# Designing a nanobody against YcfA

The target is YcfA, or possibly one domain of it: MKSISGKEFAKILEQNGWQLLRINGSHHIYGKPNNPARISVPIHGNQALKPGLLRYFLKVANLTDNDL

The starting binder is a 120-residue nanobody: QVQLQESGGGLVQPGGSLRLSCTASESILIASEVGWYRQISGKERELVARINMRTGKTDYSDSVKGRFTITRDNTKNTVYLQMNSLKRGDTAVYYCNARFEVQGFFLEIWGQGTQVTVSS

This is the structural model for those sequences.
């Protein structure tokens, strides 16, 4: 499983029905109808989400490796 | 899909006790913070208690200090809110919240809520 940057993850979220709810500084905050999670993504850094935590975030977003 | 499940709510007399449970479908141990919030009818959701999952440090709203205790049981993947000396003003829907902050990413998950009613 590869690492994913904030910008890359935000694009994947948008492609899968997650909506940008607001911008808070350098973070874009996403939500999806009928999903209780909120995901804040750092857009302007080059930090990448580690594979273990990426797997957890994918589960929360109801996504799999195939959506990457 | 990760979900938080609250349980333990119900009807209780003033002065009584209840223990709320928040169980996660996946490990809650990687959360940075877990907390209990409540929504009193006609008001906005407010913090009740929270626990820092790295340090164990707890924080309580002034209205519940000395009466409520937040604890965790890592072996059961569960966080508890012990509510003692309940008052009519504690009547609310109680929500569990888990926050995950790492590498600049932030994730927040809410439970569905459990009703606590304090009435004689």
């Amino acid at each position: 499983m590869k690492s994913i940057s904030g910008k890359e993850f935000a694009k994947i979220l948008e492609q899968n029905g997650w909506q940008l709810l607001r911008i808070n500084g350098s973070h874009h905050i996403y939500g999806k109808p009928n999903n209780p999670a909120r995901i804040s993504v750092p857009i302007h850094g080059n930090q990448a989400l580690k594979p273990g935590l990426l797997r957890y975030f994918l589960k929360v977003a109801n996504l799999t490796d195939n959506d990457l | 899909q990760v979900q938080l499940q609250e349980s333990g709510g119900g009807l209780v007399q003033p002065g009584g006790s209840l223990r709320l449970s928040c169980t996660a479908s996946e490990s809650i141990l990687i959360a940075s913070e877990v907390g209990w919030y409540r929504q009193i009818s006609g008001k906005e959701r407010e913090l009740v208690a929270r626990i820092n999952m790295r340090t164990g440090k707890t924080d309580y709203s002034d209205s519940v200090k000395g009466r409520f205790t937040i604890t965790r049981d890592n072996t059961k993947n569960t966080v508890y809110l012990q509510m003692n000396s309940l008052k009519r003003g504690d009547t609310a829907v109680y929500y569990c919240n888990a926050r995950f902050e790492v590498q600049g990413f932030f994730l927040e998950i809410w439970g569905q809520g459990t009703q606590v009613t304090v009435s004689s």

The target site combines a helical surface (Leu53, Tyr56, Phe57, Val60), a strand (Ala37 to Pro42) and a loop (Gln47 to Leu49). Residues are numbered sequentially along each chain, not by an antibody scheme. All structures and binding effects here come from computation, not experiment. Mutations are always in the binder, and the starting design, which has no reliable modelled position on the target, is the first running best.

## G104Y

What happens when tyrosine replaces Gly104 in CDR3?

Computed binding goes down, and the mutation is dropped. Neither design settles into a trustworthy pose, so there are no contacts to explain the difference.

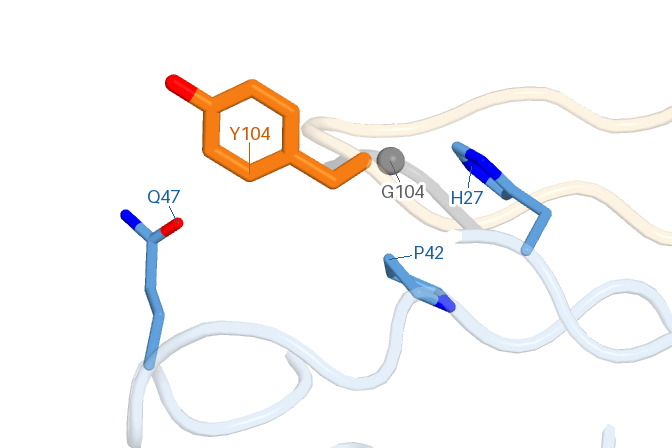
G104Y near target His27, Pro42 and Gln47, with the old side chain in gray, the new one in orange and target residues in blue. These views use one predicted model apiece and draw its polar contacts as dashes; only those that persist from model to model count as bonds in the text.

## F100L

How does leucine compare with Phe100 in CDR3?

It is expected to enhance affinity greatly, and this design becomes the running best. The binder now takes up a well-defined position, with Leu100 against target Tyr56 and Phe57. A smaller, more flexible hydrophobic side chain may fit beside these rings more easily than another ring does.

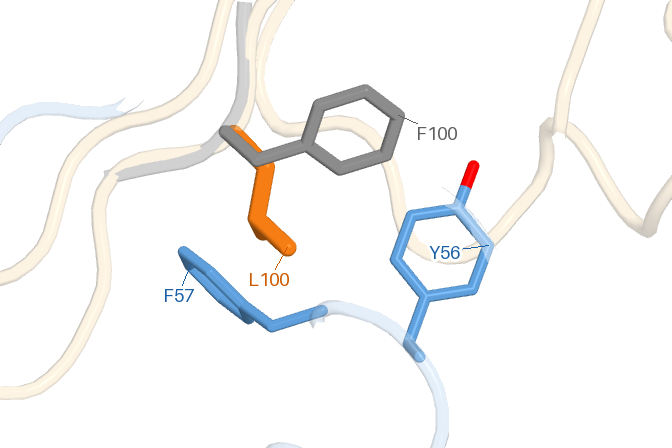
F100L with target Tyr56 and Phe57.

## S27A

What is the effect of alanine in place of Ser27 in CDR1?

The mutation is predicted to be harmless but no help, so Ser27 stays. Both residues only graze target Tyr56, which suggests that the serine hydroxyl contributes little.

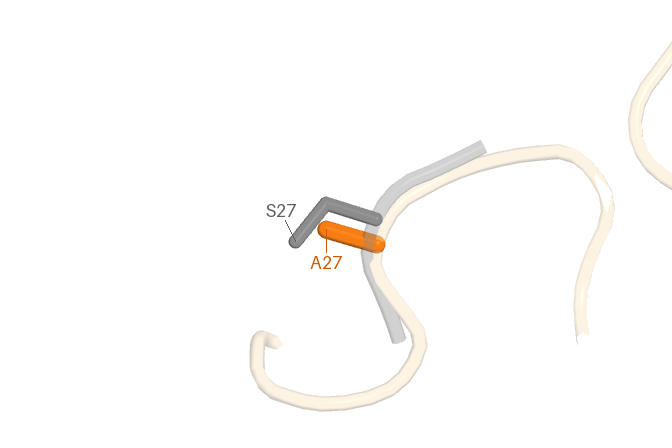
S27A, with no target residue close enough to be drawn.

## F106Y

What comes of changing Phe106 in CDR3 to tyrosine?

Computed binding is essentially unchanged, and the running best stands. Either residue lies against target Ser40 and forms a backbone-to-backbone hydrogen bond with it. The added hydroxyl finds no partner on the target.

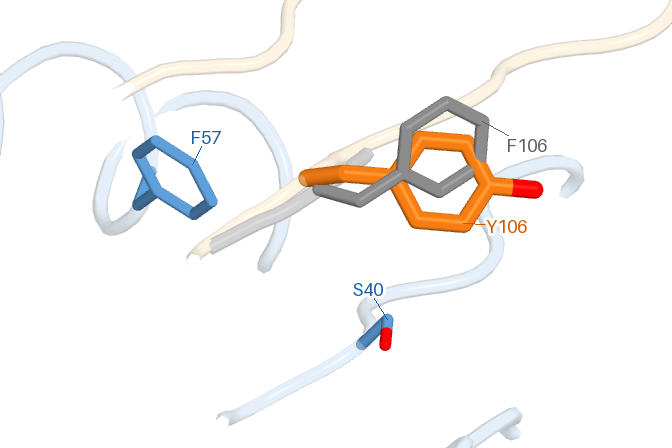
F106Y with target Ser40 and Phe57.

## F105Q

How does the binder fare with glutamine for Phe105 in CDR3?

Computed binding goes down sharply, so Phe105 is kept. Its ring sits in a largely hydrophobic pocket formed by target Ser5, Gly6, Phe9, Val41, Pro42, Ala48, Leu49 and Phe57. With glutamine, the binder can no longer be placed reliably. A polar amide is probably a poor substitute for a ring in such oily surroundings.

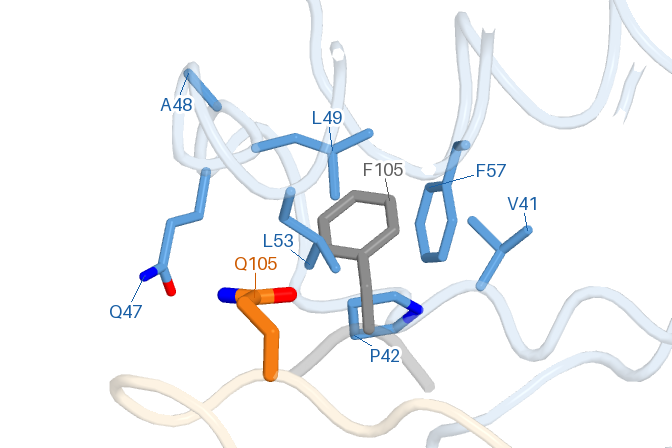
F105Q among target Val41, Pro42, Leu49 and Phe57.

## F106T

And what does threonine do at position 106?

It is predicted to be helpful, and joins F100L in the running best. Thr106 gives up the phenylalanine's packing against target Ser40 but keeps the backbone hydrogen bond, so a ring appears unnecessary here. Threonine favors extended backbone shapes, which may suit pairing with the target's strand.

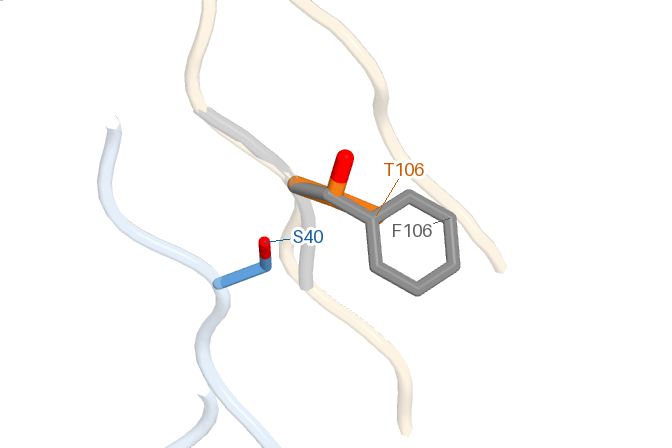
F106T beside target Ser40.

## Q103N

What follows from shortening Gln103 in CDR3 to asparagine?

A large reduction in affinity is expected, and Gln103 stays. It rests against target Leu49 and Lys50 and hydrogen-bonds to the Lys50 backbone, whereas the variant has no dependable pose. With one methylene fewer, the amide may fall short of that partner in this version of the loop.

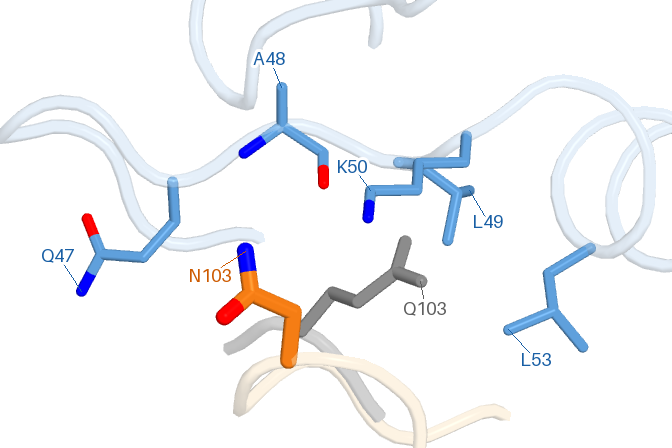
Q103N laid onto the earlier design's pose, near target Ala48, Leu49 and Lys50.

## V102A

What if Val102 in CDR3 is trimmed to alanine?

Computed binding holds about level, and the mutation is not carried forward. Val102 contacts target Leu53 and Phe57, while alanine only brushes Leu53. Elsewhere, binder Gln1 gains a backbone hydrogen bond with target Lys59. Either that offsets the lost packing or the valine matters little.

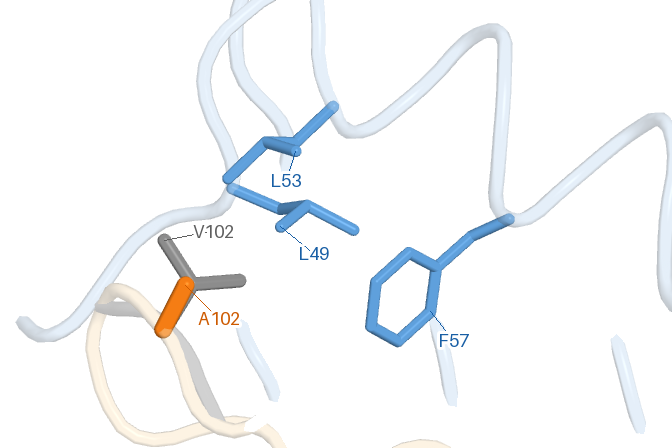
V102A with target Leu49, Leu53 and Phe57.

## E108T

How does threonine do in place of Glu108 in CDR3?

It is predicted to be very harmful, so Glu108 remains. The glutamate's backbone hydrogen-bonds to that of target Arg38, and the variant loses its defined pose. Threonine could make the same bond, so this contact does not explain the result. Attraction between the negative glutamate and the positive arginine may matter, although no salt bridge is seen.

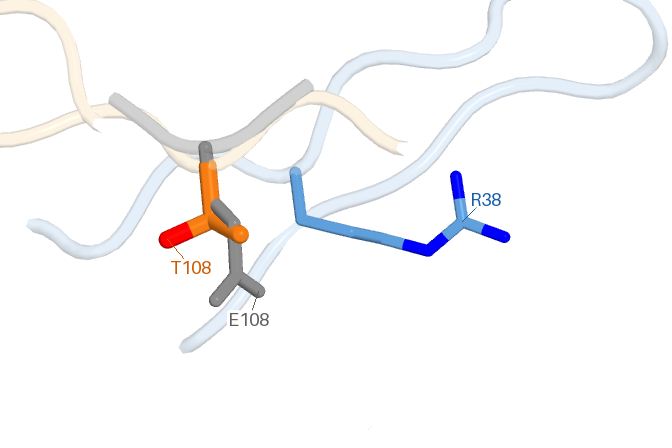
E108T laid onto the earlier design's pose, beside target Arg38.

## A31I

What does enlarging Ala31 in CDR1 to isoleucine do?

Computed binding goes up, and the running best now carries A31I, F100L and F106T. Alanine makes no lasting contact, but Ile31 reaches target Tyr56, plausibly covering the ring with its larger hydrophobic surface. Other contacts shift too: binder Phe105 picks up target Ser5, binder Leu100 and Leu107 leave Tyr56, and Leu107 also leaves target Ile39. The gain may therefore reflect a broader adjustment.

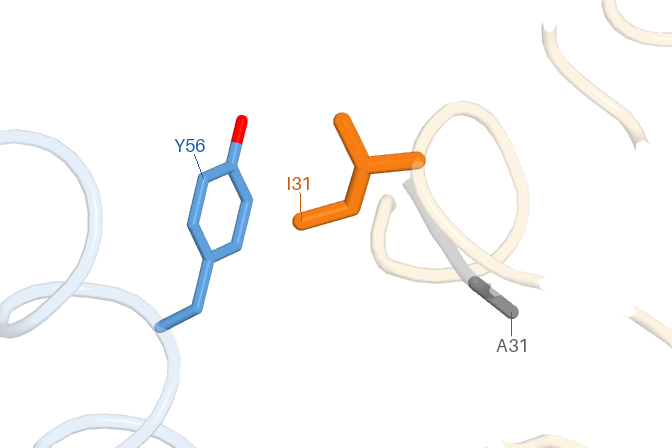
A31I with target Tyr56.

## Q103N with Ile31 in place

How does asparagine at position 103 behave in this background?

Again it is expected to reduce affinity greatly, and it is set aside. Gln103 here hydrogen-bonds to the backbones of target Ala48 and Lys50 and lies along Leu49 and Lys50. The variant's placement is uncertain, perhaps once more because the shorter side chain cannot keep that hold.

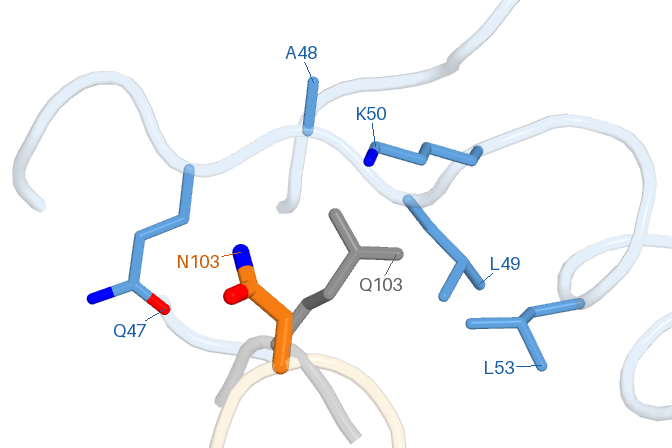
Q103N laid onto the earlier design's pose, with target Gln47 to Lys50 and Leu53.

## G104I + T106N + L107T + E108Y

What happens when these CDR3 positions change together?

Computed binding goes down steeply, and none of the mutations is kept. In the running best, the backbone of Gly104 hydrogen-bonds to target His27, those of Thr106 and Glu108 pair with target Ser40 and Arg38, and Leu107 meets target Phe57 and Val60. The variant finds no convincing pose. Lost flexibility, weaker strand pairing or lost hydrophobic contact could each contribute, and no single mutation can be blamed.

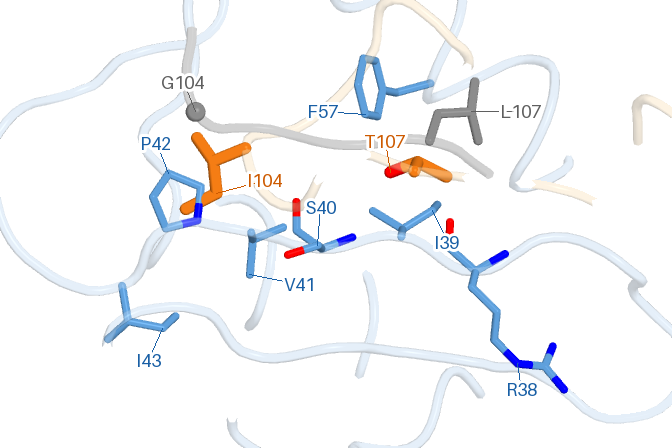
G104I and L107T laid onto the earlier design's pose, with target Arg38 to Ile43 and Phe57.

## I28L

What does swapping Ile28 in CDR1 for its isomer leucine do?

The predicted effect is neutral, so Ile28 stays. Leucine loses the isoleucine's contact with target Tyr56, but binder Ile30 now meets Tyr56 and Leu53. Binder Gln1 trades a hydrogen bond to target Asn34 for one to Lys59, while binder Phe105 and Ile109 lose contact with target Ser5 and Ala37, respectively. Gains and losses seem to cancel.

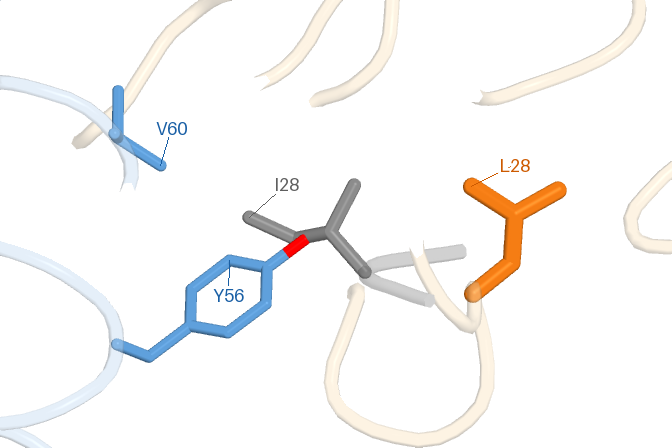
I28L with target Tyr56 and Val60.

## G104Q

How does glutamine fare at position 104?

It is predicted to be severely harmful, and Gly104 is retained. The glycine's backbone hydrogen-bonds to target His27, while the variant cannot be placed with confidence. Since tyrosine also scores below glycine in the predictions, the loop may need glycine's backbone freedom or lack room for a large side chain.

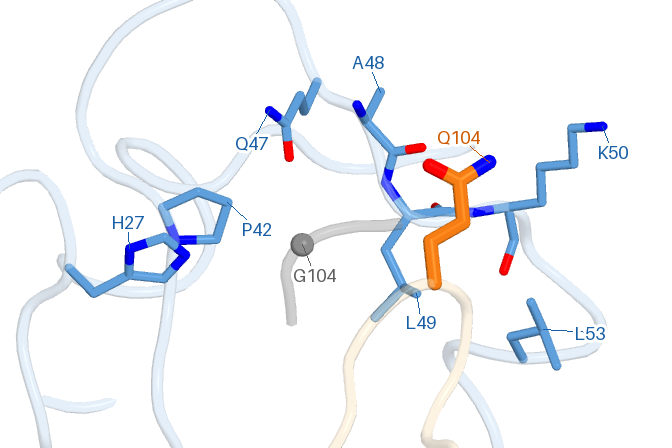
G104Q laid onto the earlier design's pose, near target His27, Pro42 and Gln47.

## F105M

What about methionine at position 105?

Expected affinity falls a long way, so Phe105 stays. Methionine still occupies the pocket, touching target Phe9, Val41, Pro42, Leu49 and Phe57, but no longer reaches Ser5 or Gly6. Binder Gln1 also loses its packing against target Asn35. Hydrophobicity alone seems insufficient, and the pocket probably prefers a broad, rigid ring.

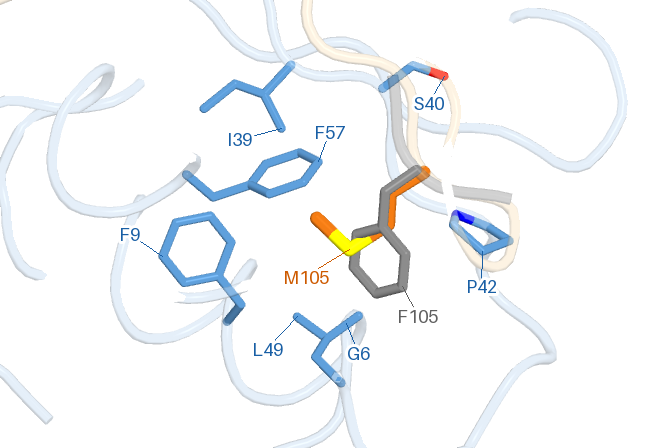
F105M among target Gly6, Phe9, Pro42, Leu49 and Phe57.

## L29S + I30L + V102A + Q103N

What results from changing CDR1 and CDR3 at once?

The combination is expected to enhance affinity, and all its mutations enter the running best. Position 29 has no stable target contact before or after. Leu30 lies against target Leu53 and Tyr56, which Ile30 does not do in the preceding running best. Ala102 gives up Phe57 and only skims Leu53. Asn103 leaves target Leu49 and Lys50, resting on Gln47 and keeping the hydrogen bond to the Ala48 backbone.

Elsewhere, binder Leu100 gains target Leu53, the backbone of binder Ser27 hydrogen-bonds to Tyr56, and binder Ile28 and Ile31 lose Tyr56. Binder Gln1 switches a hydrogen bond from target Asn34 to Lys59.

Alone, Q103N is twice predicted to be very harmful and V102A to be neutral. The accompanying changes may let the loop settle where the shorter amide fits, but no one mutation can take the credit.

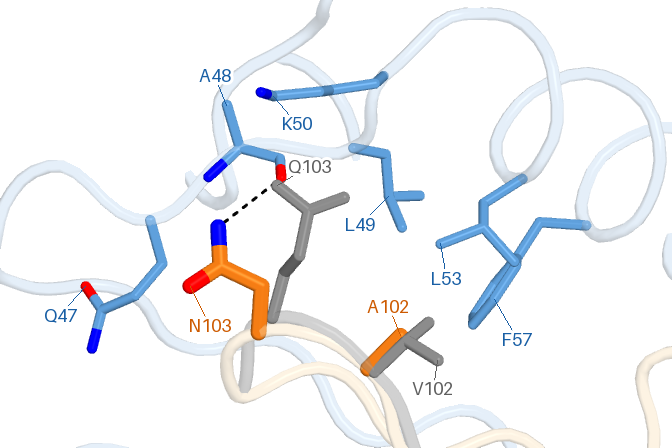
Q103N and V102A with target Gln47 to Lys50, Leu53 and Phe57.

## The resulting design

The best design overall carries L29S + I30L + A31I + F100L + V102A + Q103N + F106T. It has a confidently modelled interface and is predicted to bind far better than the start.

Its sequence is: QVQLQESGGGLVQPGGSLRLSCTASESISLISEVGWYRQISGKERELVARINMRTGKTDYSDSVKGRFTITRDNTKNTVYLQMNSLKRGDTAVYYCNARLEANGFTLEIWGQGTQVTVSS

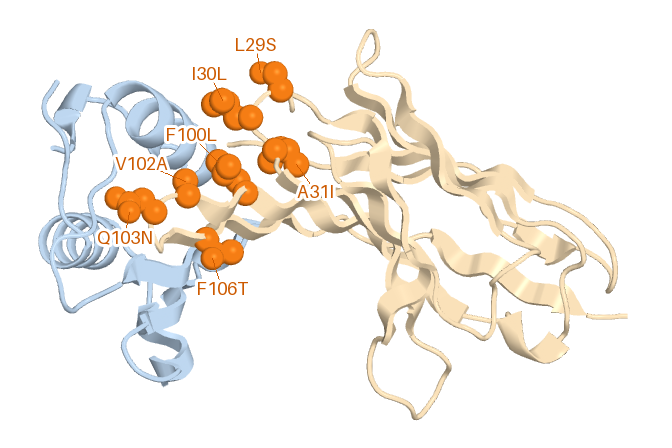
The whole final complex, with the target in pale blue, the binder in pale orange and side chains that differ from the start as orange spheres.

## What YcfA wants from a binder

The predictions favor an interface carried mainly by CDR3. Its anchor is Phe105, in the pocket lined by target Phe9, Val41, Pro42, Leu49 and Phe57, with glycine beside it at position 104. The backbones of binder Thr106, Glu108 and Trp110 pair with target Ser40, Arg38 and Pro36. Threonine is preferred to an aromatic ring at 106, and glutamate to threonine at 108.

On the target's helical surface of Leu53, Tyr56, Phe57 and Val60, the predictions favor aliphatic side chains, above all leucine rather than phenylalanine at binder position 100. Binder Leu30, Leu107 and Ile109 also cover this surface, and binder Glu26 forms a salt bridge with target Lys59, though none is tested alone. Isoleucine is favored over alanine at 31, even though its direct contact does not persist. Positions 27, 28 and 102 tolerate the modest changes tried.

The predictions argue against replacing Phe105 with a polar or flexible side chain, putting a large residue at 104, or swapping Glu108 for threonine. They also disfavor shortening Gln103 on its own: asparagine there is part of a predicted gain only alongside changes at 29, 30 and 102.